Antibody mutations at a predicted interface with a glutathione S-transferase

The target is a glutathione S-transferase from the BOP clade of grasses. The site combines an alanine-rich loop near the N-terminus, a glutamate-rich stretch running from a loop into a strand, and a neighbouring helix. The binder is an antibody Fv. All structures and binding effects described here are computed, and none is measured.

Target sequence: MSSSSTSGSAEPAAAVRVLGSWTSPFVMRVVVALKLKGVEEYELLQETRGKKSELLLRSNPVHKKIPVLLHHGKPLAESLIIVEYIDEVWPASDGAPAILPRDPYCRAVERFWAQYIDDKFPRGTRVLRGTVAGEEPWLKCPPL

Starting design: VH: QVQLQESGAEVMKPGASVKISCKATGYISNNRVIEWMKQRPGGGLEYIGEIAINDGYTYYNEKFKGKATFTADTSSNTAYMQLSSLTSEDSAVYYCARLVGQRFYWGQGTTLTVSS VL: DIELTQSPATLSVTPGDSVSLSCRASQSVDNVLHWYQQKSHEPPRLLIKYANQLESGIPSRFSGSGSGTDFTLSINSVETEDFGMYFCGQRLVLPFTFGGGTKLEIK

Computed backbone of the complex, before any changes:
Amino acid sequence: MSSSSTSGSAEPAAAVRVLGSWTSPFVMRVVVALKLKGVEEYELLQETRGKKSELLLRSNPVHKKIPVLLHHGKPLAESLIIVEYIDEVWPASDGAPAILPRDPYCRAVERFWAQYIDDKFPRGTRVLRGTVAGEEPWLKCPPL
Amino acid sequence: QVQLQESGAEVMKPGASVKISCKATGYISNNRVIEWMKQRPGGGLEYIGEIAINDGYTYYNEKFKGKATFTADTSSNTAYMQLSSLTSEDSAVYYCARLVGQRFYWGQGTTLTVSS
Amino acid sequence: DIELTQSPATLSVTPGDSVSLSCRASQSVDNVLHWYQQKSHEPPRLLIKYANQLESGIPSRFSGSGSGTDFTLSINSVETEDFGMYFCGQRLVLPFTFGGGTKLEIK
């Protein structure tokens, strides 16, 4: 296969870009995931308060919300989906841990609780330790 | 500390090719992207494109397709830009740059002179 | 490609003067417009990011304003170290583009 073949269209950017705001807990979820993977060479494009950028509207036309990850120019929305994508693109290695467990059941359980937190605490406000004292999670991933 | 060290100045004849290097040191990330810019005498900067060192993914500004070719050596954390079929219009300072922690870091520049 | 037009091309001032440099984009770049300073034989240095955010370590006499297509870099009370070239650059749309520059020189 010739590496010199000329495509008729511009190739997407090599850089990772995040459409977001430093004050959004959902954007911070993505930023933390990137940091955990040692992917700190990305550009955060800060959305202006009160006005959605043309890039955001093109990149997430369905919900028109941040965060959006642009990787190789391809947009991906929804912070938890983005985190899973990051976990897959940059798999676990020395110094870059897995974000989700490999075991399918444990993986599903973690995703369930992440969604539960988003549904019950939409600002991403941390639940204080002990706010559900005496209550055991009915759905658990066994140790290891 | 993040640093970019470019290869030294080059004097080339028209029609030749040249390869400019950009070695990244300091912070090591799993997504190392090197951007390339051209600056002709008189000050204008032009974005040539970029390469992700870790996976070899590239973007080229259409204006430079066929002129510039990016490669990288992951083990030495070095990006390369080859400029082909040199003309006097290629005489310029060439910069590499890197975005780390939302801060932009530039190499010192490589001066290319193409003369007959 | 988004064209950035800077004006004036040259600005001659005395230290202590306050100045404004203009950058106009051929289409909206939202707030993804950065300002750079370049002194002779040096790479550019980022001054202002996202139209109005002062980069760490840059003196507060520098400020930026504008959005969309019209942007201004302001220098309050120019100091002797401020003479040099100033460029605007947009990073909203690939390929990224730069203005032709404004030379700030001593009168």

Numbering is sequential along each chain. H: and L: mark the antibody's heavy and light chains, and unprefixed residues belong to the target. Each variant is built on the best design so far and compared with it.

The first variant is H:Q102W + L:Y50F. H:Q102 lies against W22 and hydrogen-bonds to the backbone of Y42 and L44, while L:Y50 bonds to the L44 backbone and touches L45. The pair is predicted to be strongly deleterious and is dropped. No reliable complex emerges, perhaps because removing the amide and the hydroxyl leaves the target's backbone without partners.

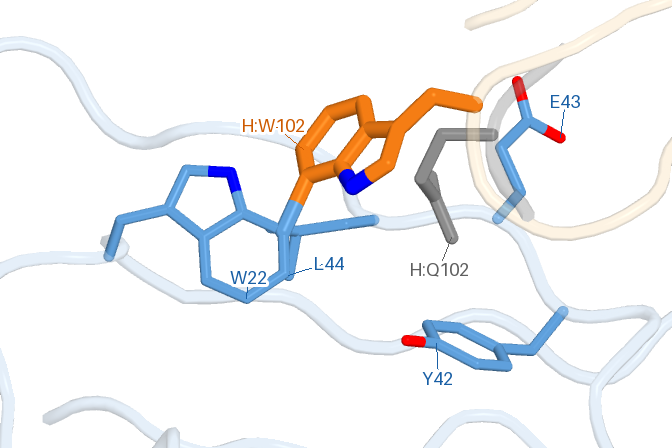
H:Q102W near W22, Y42, E43 and L44, with the old side chain gray, the new one orange and target residues blue. Dashes in these pictures mark polar contacts in a single prediction; the description keeps to bonds found in a majority of the models.

H:Y57Q + H:L99Y + H:V100R replaces residues resting on P12 and H72, on E43, and on E41, respectively. It ranks far worse and cannot be placed on the target with confidence. Larger side chains in CDR-H3 may crowd the glutamates, although the lost aromatic ring could also matter.

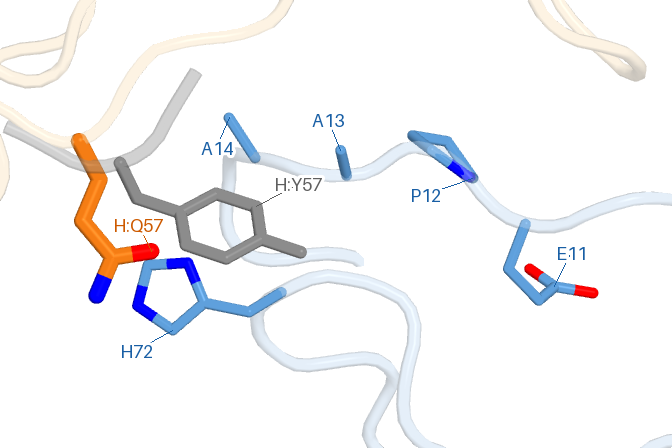
H:Y57Q beside the E11–A14 segment and H72.

In H:R32L + L:V93E, the arginine initially leans on E41 and the valine has no consistent partner. This variant is superior by the score and becomes the best design so far. H:L32 only grazes E41, but H:N31 now packs against it, and L:E93 forms a salt bridge with R58. The new charge pair is a plausible source of the gain, though neither mutation is tested alone.

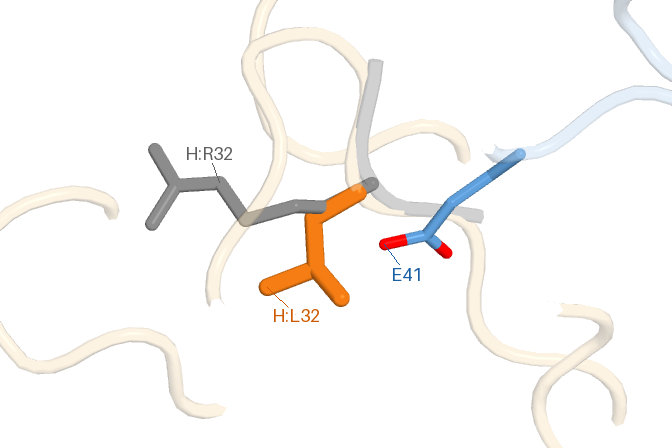
H:R32L next to E41.

H:R98Y + H:L99G alters the salt-bridge partner of E41 and the leucine covering E43. The predicted effect is severely deleterious, and the variant is set aside. Its binding mode is uncertain, but tyrosine cannot supply the positive charge, and glycine offers no side chain for packing.

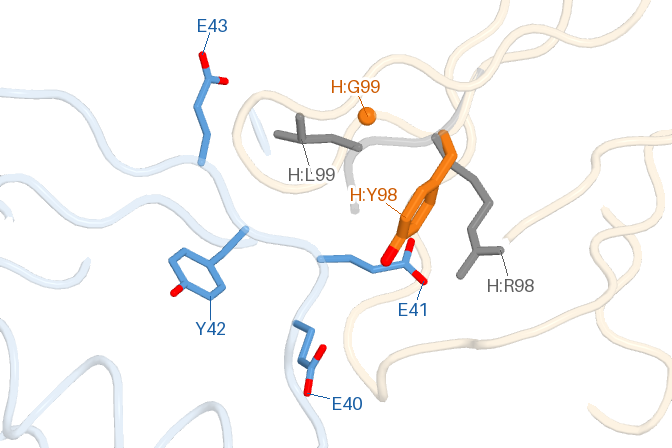
H:R98Y and H:L99G overlaid on the earlier design's pose, with E40 through E43.

Next comes H:N30R + H:N31L + L:L94A. H:N30 bonds to the backbone of K37 and G38, H:N31 touches V39 and E41 and bonds to the E40 and E41 backbone, and L:L94 rests on P12 and A13. The combination is predicted to be neutral and is not retained. H:R30 keeps the G38 bond and reaches W90 and P91, H:L31 settles against A15, V16 and V39, and L:A94 preserves the leucine's contacts. New packing may offset the lost hydrogen bonds, including that between H:S29 and E41.

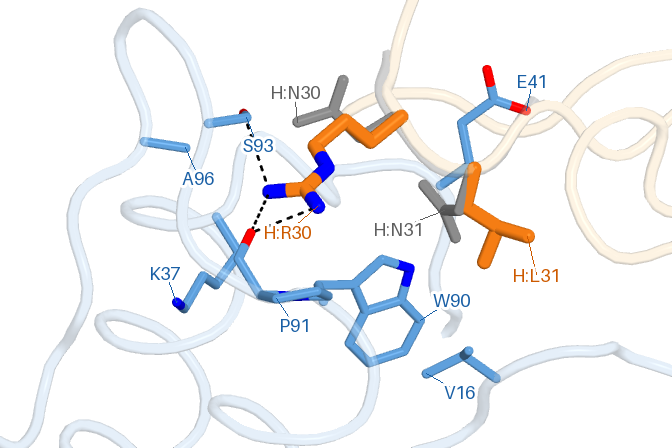
H:N30R and H:N31L among V16, K37, E41, W90 and P91.

H:D55L + L:L94I changes the aspartate bonded to H72 and the leucine on P12 and A13. It proves far inferior by the score, with no trustworthy pose. Leucine cannot accept the histidine's hydrogen bond, and the branched isoleucine may fit poorly against the loop.

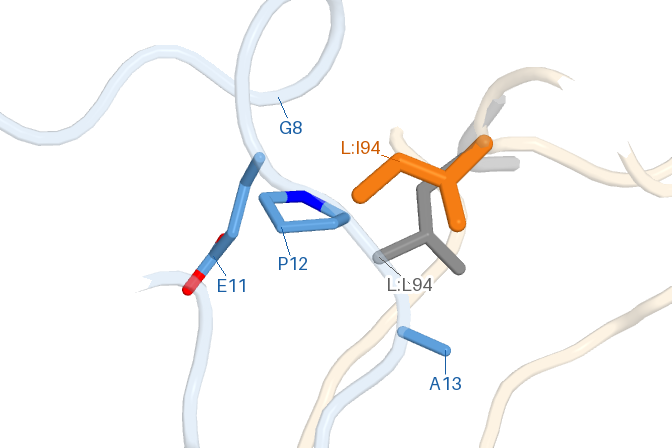
L:L94I alongside G8, E11, P12 and A13.

H:L99K + H:Q102I + L:D30H affects the packing on E43, the glutamine's contacts with W22, Y42 and L44, and an aspartate that merely brushes S53 and E54. The variant ranks much worse and is discarded. Its placement is unresolved, but isoleucine lacks the amide that suits the target's exposed backbone.

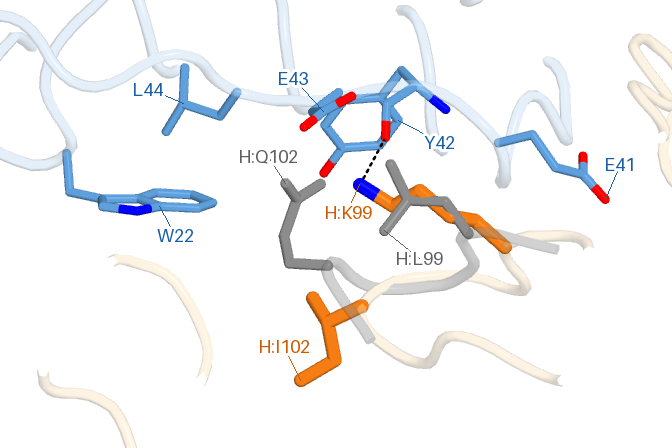
H:L99K and H:Q102I with W22 and E41 through L44.

In H:I53V + H:G101K + L:L94G, the isoleucine starts without a stable contact, the glycine just reaches E40, and the leucine lies on P12 and A13. These mutations are predicted to be beneficial together and are carried forward. H:V53 remains unengaged, and L:G94 only skims S9, E11 and P12. H:K101 packs on E40 and makes a backbone hydrogen bond with it. A lysine probably suits this acidic patch, while glycine may give the N-terminal loop room.

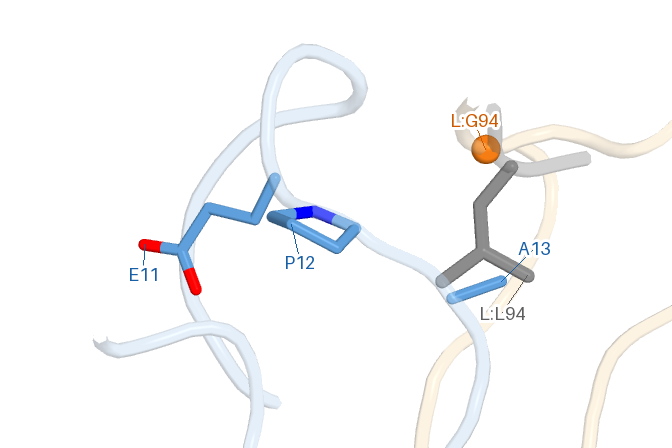
L:L94G facing E11, P12 and A13.

H:Y27V + H:N31S + H:Y59R replaces a tyrosine that bonds to and packs on E40, the asparagine spanning V39 to E41, and a tyrosine on A13. It is inferior by the score and is not kept. H:S31 retains the asparagine's contacts and H:R59 gains backbone bonds to E11 and P12, but H:V27 no longer holds the target. H:S29 and H:V33 also lose their bonds to E41, so a looser grip on the glutamates may explain the decline.

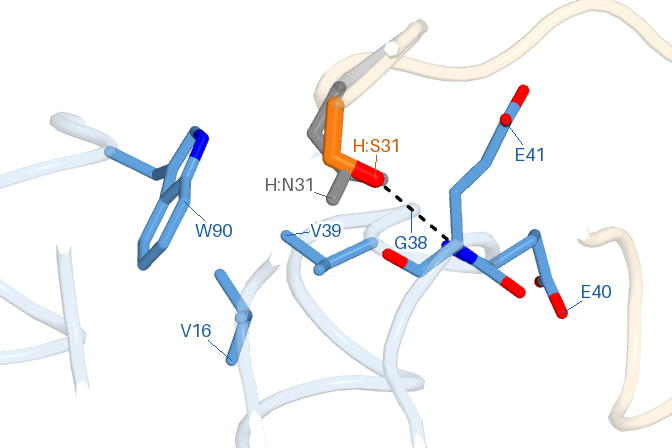
H:N31S with V16, G38 through E41, and W90.

H:N30H + L:F96I involves the asparagine bonded to K37 and G38 and the phenylalanine against R17. This pair ranks worse and is left behind. H:H30 preserves both bonds and adds packing on K37, whereas L:I96 contacts A13 instead of R17. Loss of the aromatic ring is therefore the more apparent suspect.

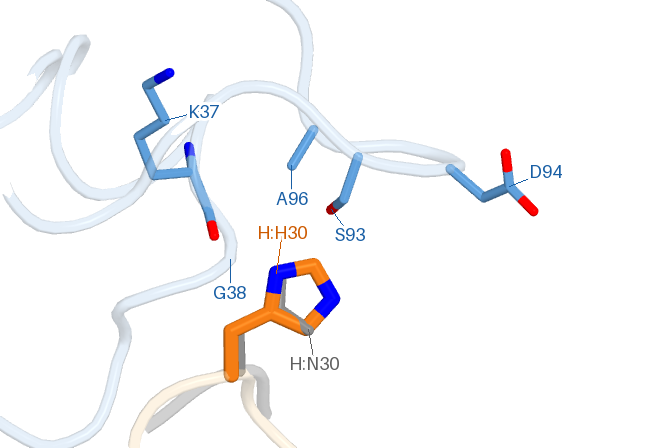
H:N30H near K37, G38, S93, D94 and A96.

H:Y27V + H:E50M + L:D30Y targets the tyrosine on E40, a glutamate bonded to the A14 and A15 backbone, and the aspartate on S53. The result is predicted to be deleterious, so the best design so far stands. H:V27 is again disengaged, H:M50 packs on A13 and A15 without hydrogen bonds, and L:Y30 touches S53 and E54 and bonds to the E54 backbone. That addition apparently fails to compensate for the heavy chain's lost polar contacts, which again include H:S29 with E41.

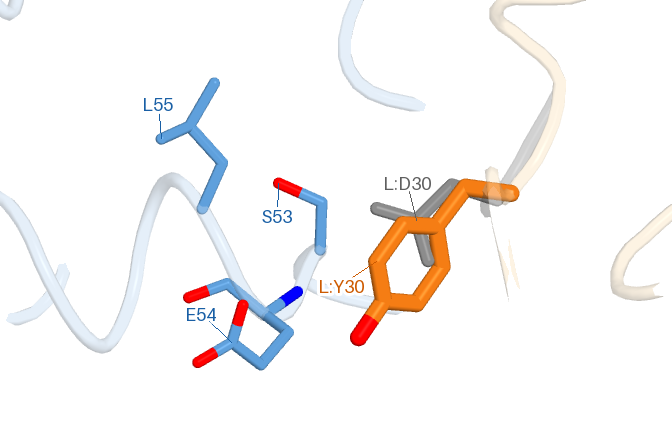
L:D30Y beside S53, E54 and L55.

L:V32N + L:F96Y changes a valine in glancing contact with R17 and L45 and the phenylalanine on R17. It ranks better, and both mutations are adopted. L:N32 scarcely meets L45, L:Y96 packs on P12, and H:Q102 gains contact with E43, while H:Y59 leaves A13 and L:Y50 leaves L45. These shifts do not clearly explain the gain. They do suggest that contact with R17 is dispensable here, and that a ring matters more than its particular partner.

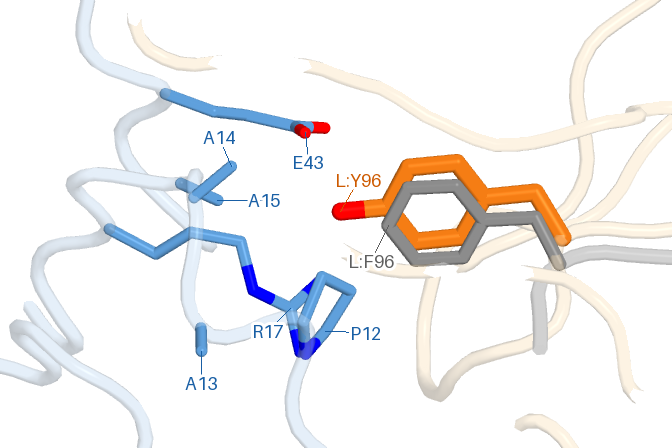
L:F96Y with P12 through A15, R17 and E43.

H:N30G + H:R98F + L:L92A removes side chains from residues engaging K37 and G38, E41, and R17 and L55, respectively, and substitutes new ones or, with glycine, none. By the score it is far inferior, and no dependable pose is found. As with H:R98Y, an aromatic ring replaces the charge paired with E41, a likely but unisolated cause.

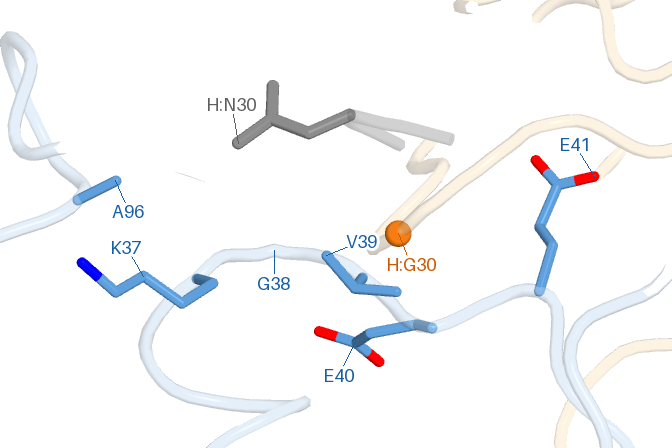
H:N30G overlaid on the earlier design's pose, with K37 through E41 and A96.

H:S29H + H:Y57W replaces the serine bonded to E41 and the tyrosine lying on A13, A14 and H72. It ranks far worse and is rejected. H:H29 packs on E40 and E41 without a hydrogen bond, H:W57 loses A14, and the contacts of H:N30 and H:N31 weaken. The serine's bond was also lost in the neutral variant, so the added bulk may matter more than that bond alone.

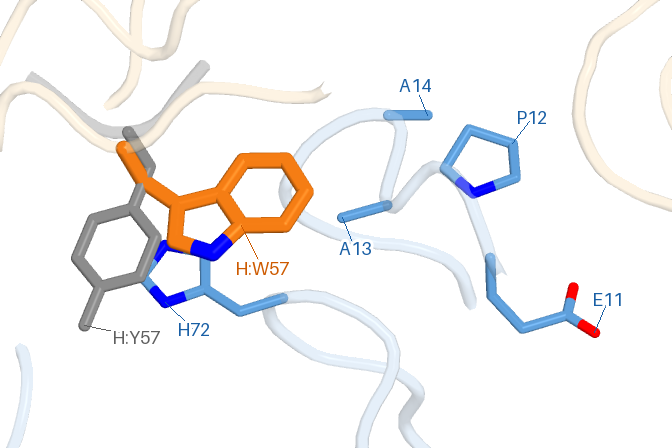
H:Y57W against E11 through A14 and H72.

The best design overall carries H:R32L + H:I53V + H:G101K + L:V32N + L:V93E + L:L94G + L:F96Y and ranks far better than the start. In its confidently predicted interface, H:K101 also forms a salt bridge with E40, and L:G94 makes a backbone bond with A10.

Final design: VH: QVQLQESGAEVMKPGASVKISCKATGYISNNLVIEWMKQRPGGGLEYIGEIAVNDGYTYYNEKFKGKATFTADTSSNTAYMQLSSLTSEDSAVYYCARLVKQRFYWGQGTTLTVSS VL: DIELTQSPATLSVTPGDSVSLSCRASQSVDNNLHWYQQKSHEPPRLLIKYANQLESGIPSRFSGSGSGTDFTLSINSVETEDFGMYFCGQRLEGPYTFGGGTKLEIK

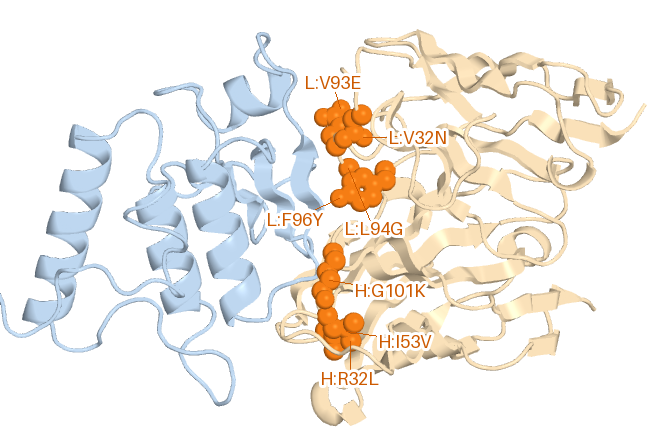
The final complex, with the target pale blue, the binder pale orange and side chains that differ from the start as orange spheres.

The predictions favor complementary charges: H:K101 at E40, H:R98 at E41, L:R91 at E43 and L:E93 at R58. Around these they favor polar side chains able to make hydrogen bonds, with H:Y27 at E40, a small H:S29 at E41, H:Q102 and L:Y50 along the strand backbone, H:E50 at A15 and H:D55 at H72. Packing is best served by leucine at H:99, tyrosines at H:57 and L:96, and a small residue at L:94, while H:30 and H:31 appear more tolerant. Since mutations always came in groups, these preferences are inferences. The changes to avoid are exchanging the polar anchors for hydrophobic residues, neutralizing H:R98 and adding bulk at H:29 or H:57.